# Shaping a nanobody interface against a Thermovirga cupin

The starting design was a nanobody modelled against a Cupin 2 conserved barrel domain protein from Thermovirga, where it lay across surface loops and the neighbouring strands. All structures and outcomes described here were computed, and none came from a binding experiment.

Target sequence: MKKGNFYLMPEGEKGQEIIEKLLENQAMWIERITSFGSKTPEGVWYDQDTDEWVLLVKGRAQLEFEDGFLLDLNEGDWVFIPAGERHRVTYTSFDPSCLWLAIHMKKPGERP

Starting nanobody: EVQLVESGGGLVQAGGSLRLSCVASGIELNGKISAWYRQPPGNERDWVATIQDEKIDYADSVKGRFTVSRDNAKNTLYLQMNSLEPEDTATYYCWDQSVFIWGQGTLVTVSS

Modelled complex:
Amino acid sequence: MKKGNFYLMPEGEKGQEIIEKLLENQAMWIERITSFGSKTPEGVWYDQDTDEWVLLVKGRAQLEFEDGFLLDLNEGDWVFIPAGERHRVTYTSFDPSCLWLAIHMKKPGERP
Amino acid sequence: EVQLVESGGGLVQAGGSLRLSCVASGIELNGKISAWYRQPPGNERDWVATIQDEKIDYADSVKGRFTVSRDNAKNTLYLQMNSLEPEDTATYYCWDQSVFIWGQGTLVTVSS
């Protein structure tokens, strides 16, 4: 048995982001992500082979998708990002810092 | 402690080649997004290339001449630079998603 408290966030410096894998099995993994006003630097795009469901638990953020679409996220918003859909983070709040819950879903039949 | 250390820079004639290395310690590059940037003298830092697993993107100005690779067993990011031009003169930096940090840089000077 494993237990934790999602709100007991790590400390970080402005501009940083901390990614913690909380759980992983053959089908998926779960991350807690803490963003301290960080944003994806120019030229970098997340381009994942997994489907991702991500919830913004605290703070405010903005995502950009490859076609230039900007998606604003407020506390409590979630988004489903299919595998291969390129995205980047253009803004995360620092006061308060952002707290994210991300679930990555592995392709059927793949092993960790 | 977490560090990114670039090396392999130097003086080279136009048309020549160099291979840059970025050794990471305190973090694991496998499964993360890594990138190369460069800062020409007196200018802002420009994006050069990004690697995420097997997916690689290059800036138009270096495509076909530069190759990025990553050796996960050695925790090292590489940049193979071929057909170098004087305009490639810059301090080259690596960046990694794990800690949103930059290395100290390695100077590349391309002479005519």

Residues are numbered sequentially along each chain, without an antibody numbering scheme. At the centre of the interface, binder residues I33, Y37, W47, T50 and W95 gathered around the target loop running from P41 to Y46. On one side, CDR2 met a charged patch: binder Q52 and K55 hydrogen-bonded to the backbone of target D47, K55 formed salt bridges with target D47 and D49, and binder D57 paired with target R86. On the other side, in CDR3, Q97 rested on target I19, and F100 lay against target E17, S38 and K39.

Each mutant was built from, and compared with, the best design so far, called the reference.

## The CDR loops around the central contact

The binder with G31->L in CDR1 was a comparable predicted hit to the reference. Neither glycine nor leucine kept a steady contact with the target, so the added hydrophobic surface apparently went unused. Binder Q97 gained a contact with target Y46, but the starting design remained the reference.

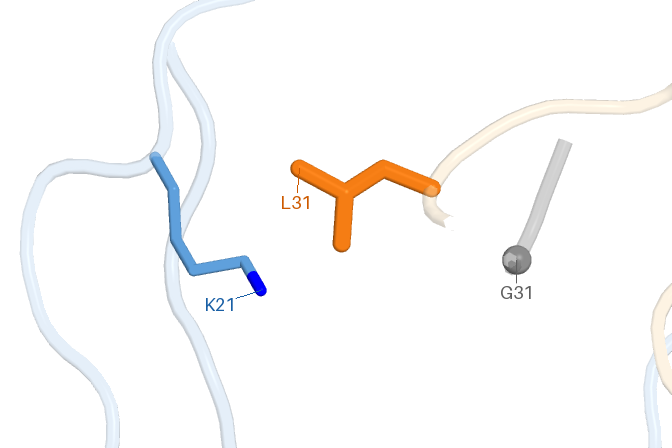
G31->L is shown with target K21, with the old side chain in gray, the new one in orange and the target residue in blue. Each close-up shows one of several predicted models, with close polar atoms joined by dashes; the text goes by what most predictions agree on, which may be fewer bonds.

Following Q97->L in CDR3, predicted binding was reduced. Glutamine had leaned on target I19, for which leucine might seem a natural hydrophobic partner. The mutant could not be placed reliably on the target, however, so no contacts explained the loss. Glutamine was retained.

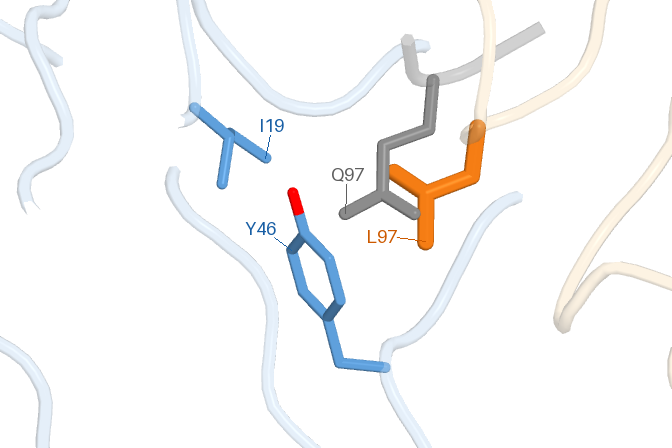
Q97->L is shown with target I19 and Y46.

Taken as a whole, the mutant carrying Q52->R, D57->E and F100->S was expected to bind less tightly than the reference. Its binding orientation was uncertain, and it was set aside. In CDR2, longer side chains may have disturbed the hydrogen bond to target D47 and the salt bridge to target R86. In CDR3, serine removed the ring that had covered target E17, S38 and K39. Any of these changes could have contributed.

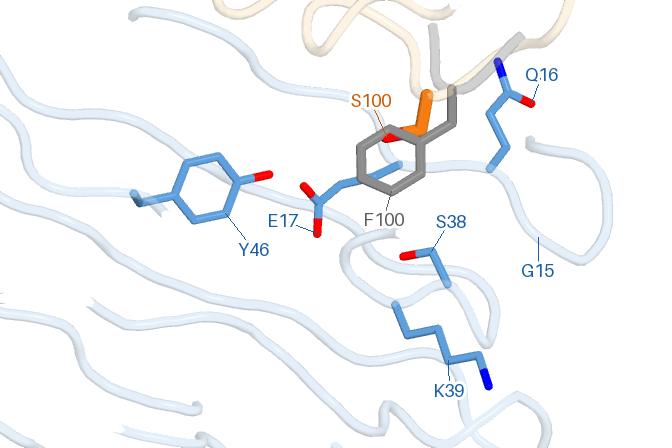
F100->S is shown with target residues including E17, S38 and K39.

Together, D57->L, Q97->Y and F100->S seemed to diminish predicted affinity greatly, and the mutant was discarded. No dependable model of the complex emerged. Leucine could not replace the salt bridge to target R86, tyrosine added bulk where glutamine had met target I19, and serine again removed the aromatic ring, but these possible costs could not be separated.

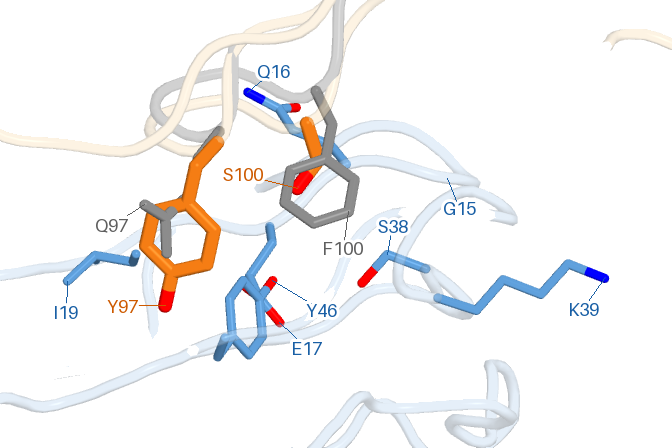
F100->S and Q97->Y are shown with target residues including E17, I19, S38 and Y46.

The binder with T50->P and F100->Y was a weaker predicted hit than the reference, and its position on the target was unresolved. T50 in CDR2 had touched target V44 and hydrogen-bonded to the backbone of target G43. Proline, which lacks a backbone NH, may have distorted the binder's strand, or tyrosine's added hydroxyl may have fitted poorly near target E17, S38 and K39. Neither mutation was kept.

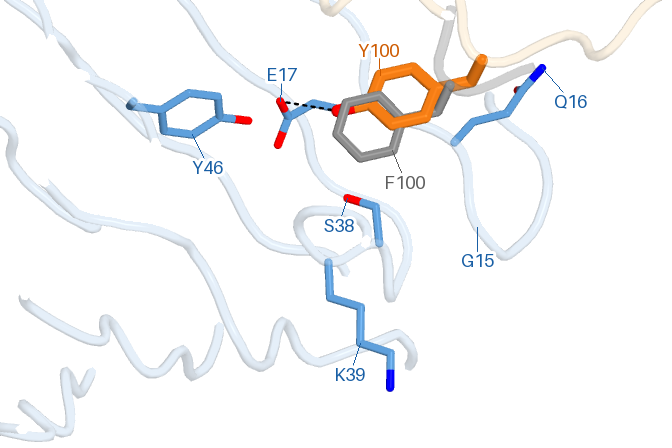
F100->Y is shown with target residues including E17, S38 and K39.

Following Q97->P, modelled binding was essentially unaltered, and the reference stood. Proline left target I19 and only grazed target E17 and Y46. Binder F100 shifted from target E17 to E13 and G15, binder Y37 reached target V44, and binder T50 and K55 lost their hydrogen bonds to the target backbone. Gains and losses apparently balanced.

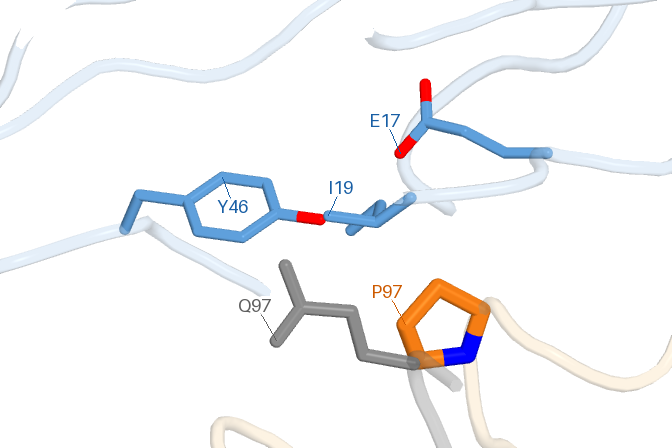
Q97->P is shown with target E17, I19 and Y46.

Taken as a pair, K32->Y and T50->D were expected to give tighter binding than the reference. K32 in CDR1 had made no lasting contact, whereas tyrosine settled against target I19, a hydrophobic side chain suited to an aromatic ring. Aspartate gave up threonine's hydrogen bond and only brushed target G43 and V44. Binder Y37 also gained contact with target V44, and binder Q97 with target Y46. The extra packing offered a plausible explanation, although neither mutation was tested alone. This mutant became the reference.

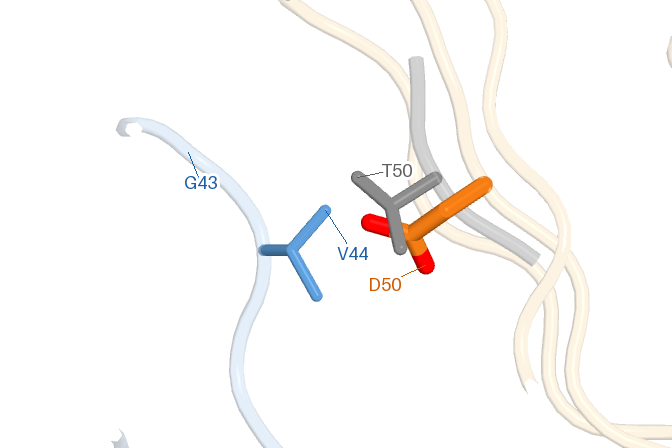
T50->D is shown with target G43 and V44.

## The target's strand at I19 and acidic patch at D49

S98->V in CDR3 seemed to leave predicted affinity intact and was not adopted. Both residues formed a backbone-to-backbone hydrogen bond with target I19. Because that bond uses no side-chain atoms, exchanging a hydroxyl for hydrophobic bulk probably mattered little.

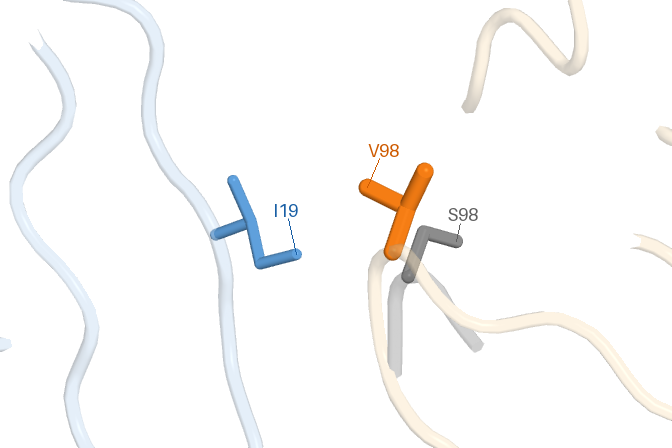
S98->V is shown with target I19.

The binder with D53->N in CDR2 was a stronger predicted hit and became the reference. Aspartate had held no steady contact in the preceding reference, although in the starting design it had sat near the similarly charged target D49. Asparagine touched D49 lightly. Since the amide keeps nearly the same shape without the charge, relief of repulsion was the likely benefit.

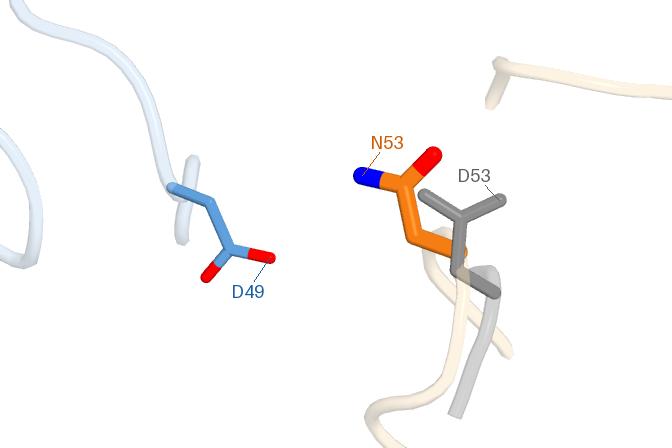
D53->N is shown with target D49.

Following Y32->T, I33->L and F100->L, predicted binding was sharply reduced, and no reliable bound arrangement was found. All three original side chains had provided packing: Y32 against target I19, I33 against target V44 and Y46, and F100 against target Q16, E17, S38 and K39. Losing two aromatic rings while reshaping a central side chain may have removed too much complementary surface. The mutations were dropped.

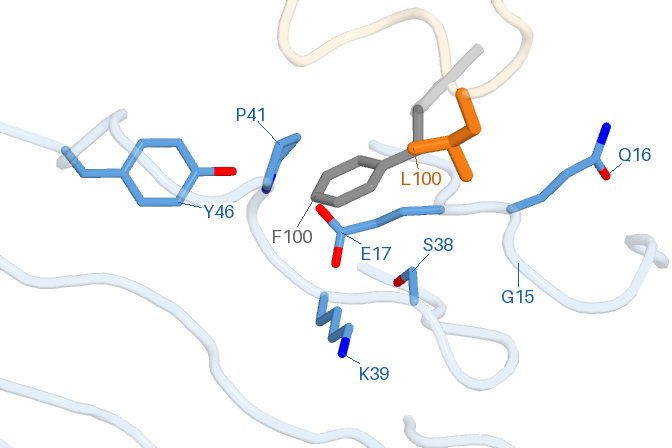
F100->L is shown with target residues including Q16, E17, S38 and K39.

Taken alone, the S98->R mutant was expected to bind about as tightly as the reference. Arginine preserved the main-chain hydrogen bond with target I19 and also bonded to that residue's backbone in a further way, without evident benefit. As with valine, side-chain identity seemed unimportant here, and serine stayed.

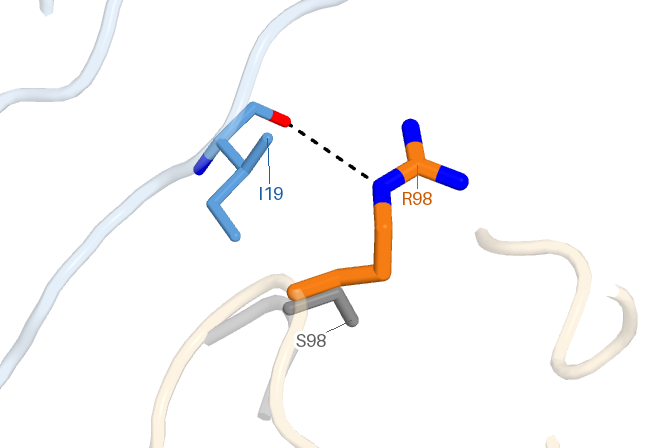
S98->R is shown with target I19.

V99->A in CDR3 seemed to enhance predicted affinity and was carried forward. Valine and alanine both skimmed target Q16 and E17, and binder Q97 lost its contact with target I19. The contacts therefore did not explain the gain, although a smaller side chain may have let the loop settle more easily.

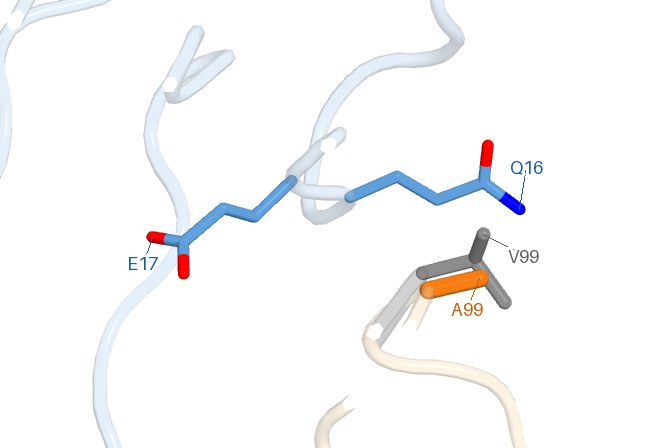
V99->A is shown with target Q16 and E17.

## The CDR1 rim and the adjoining interface

The binder with G31->L, I33->L and D57->N was a stronger predicted hit and became the reference. L31 just reached target K21, where glycine had made no steady contact. L33 kept target V44 but lost Y46, N57 traded the salt bridge with target R86 for a glancing contact, and binder W95 left target V44. Meanwhile, new hydrogen bonds joined binder Y32 to target E31 and binder N53 to target D49. These bonds to carboxylates may have outweighed the losses, but no single mutation could be credited.

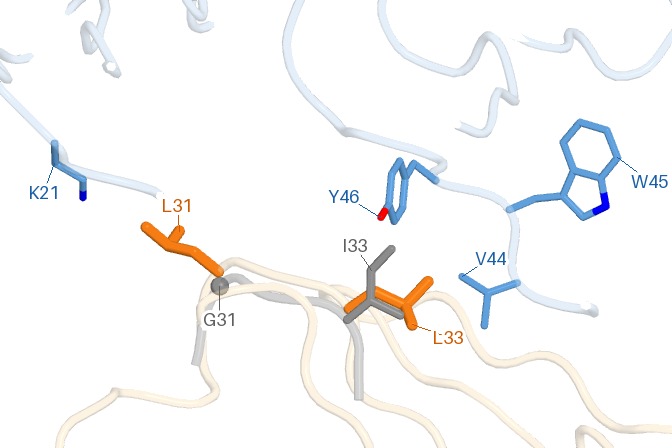
I33->L and G31->L are shown with target K21, V44, W45 and Y46.

Following L29->F and N30->E in CDR1, computed binding was about the same, so the pair was not kept. Position 29 stayed clear of the target with either side chain. Unlike asparagine, E30 formed a salt bridge with target K21. Binder L31 also gained target W29, while binder F100 lost target Q16. Salt bridges at a rim compete with water, which may explain why this one brought no net advantage.

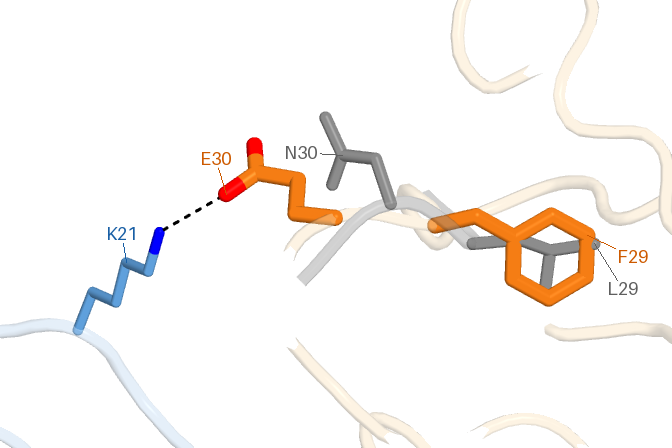
N30->E and L29->F are shown with target K21.

Taken together, D50->S and F100->L were expected to give far weaker binding than the reference, and both were rejected. Serine lost aspartate's faint contacts with target G43 and V44. Leucine retained only target E17, whereas phenylalanine had also covered target Q16, S38 and K39. Renewed packing of binder L33 on target Y46 and binder W95 on target V44 did not compensate. Loss of the broad ring was a plausible cause, though the serine may have contributed.

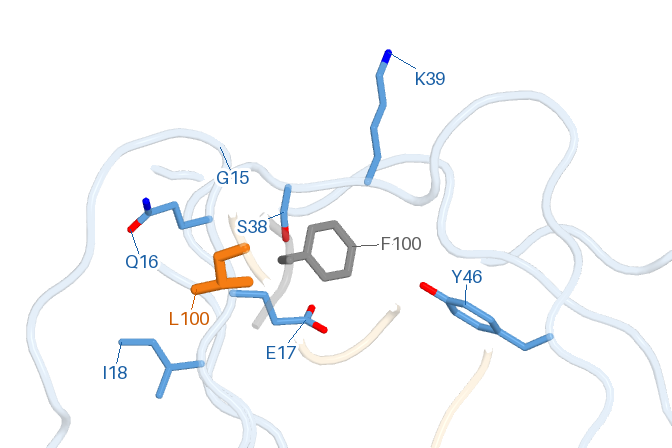
F100->L is shown with target residues including Q16, E17, S38 and K39.

E28->D with L29->F seemed to enhance predicted affinity, and both were kept. Neither CDR1 position held a steady target contact before or after. Elsewhere, binder Y32 gained packing and a hydrogen bond with target W29, binder D50 closed onto target V44, and binder F100 lost target K39. The effect was probably indirect, perhaps a change in loop shape that presented Y32 more favorably.

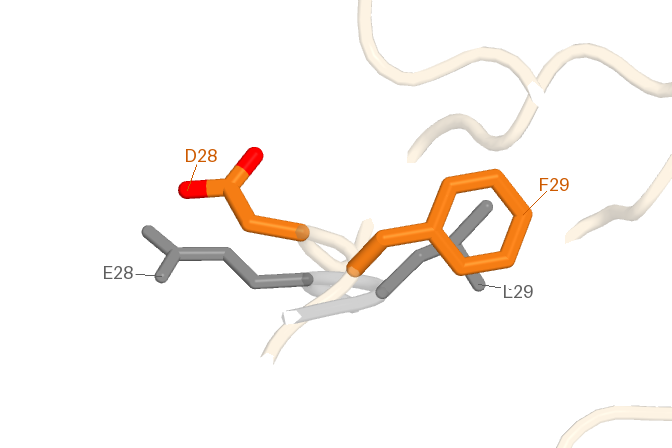
E28->D and L29->F are shown, with no target residue near enough to be drawn.

## The assembled interface

This last mutant was the best design overall, with predicted binding far better than that of the start. It carried E28->D, L29->F, G31->L, K32->Y, I33->L, T50->D, D53->N, D57->N and V99->A.

Final nanobody: EVQLVESGGGLVQAGGSLRLSCVASGIDFNLYLSAWYRQPPGNERDWVADIQNEKINYADSVKGRFTVSRDNAKNTLYLQMNSLEPEDTATYYCWDQSAFIWGQGTLVTVSS

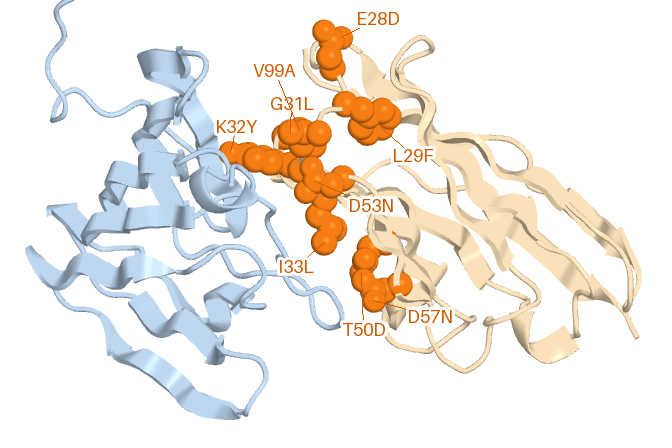
The whole final complex is shown with the target in pale blue, the binder in pale orange and the side chains that differ from the start as orange spheres.

The predictions favored a largely aromatic cradle for the target's central loop. Binder Y37, W95 and W102 met target P41, binder W47 covered target G43, and binder L33, Y37 and D50 surrounded target V44. The aromatic residues of this cradle were never mutated, so their importance was inferred from contacts alone.

On the flanks, the predictions favored tyrosine at binder position 32, able both to pack and to hydrogen-bond with target W29 and E31, and phenylalanine at position 100 against target E17 and S38. The acidic patch at target D47 and D49 suited neutral amides and a positive charge, supplied by binder Q52, N53 and K55. Alanine was preferred to valine at binder position 99, while position 98 tolerated quite different side chains.

The changes to avoid were a negative charge at binder position 53, leucine at 97 and probably replacement of F100. Every mutant lacking that phenylalanine was predicted to bind more weakly, although each carried other mutations as well.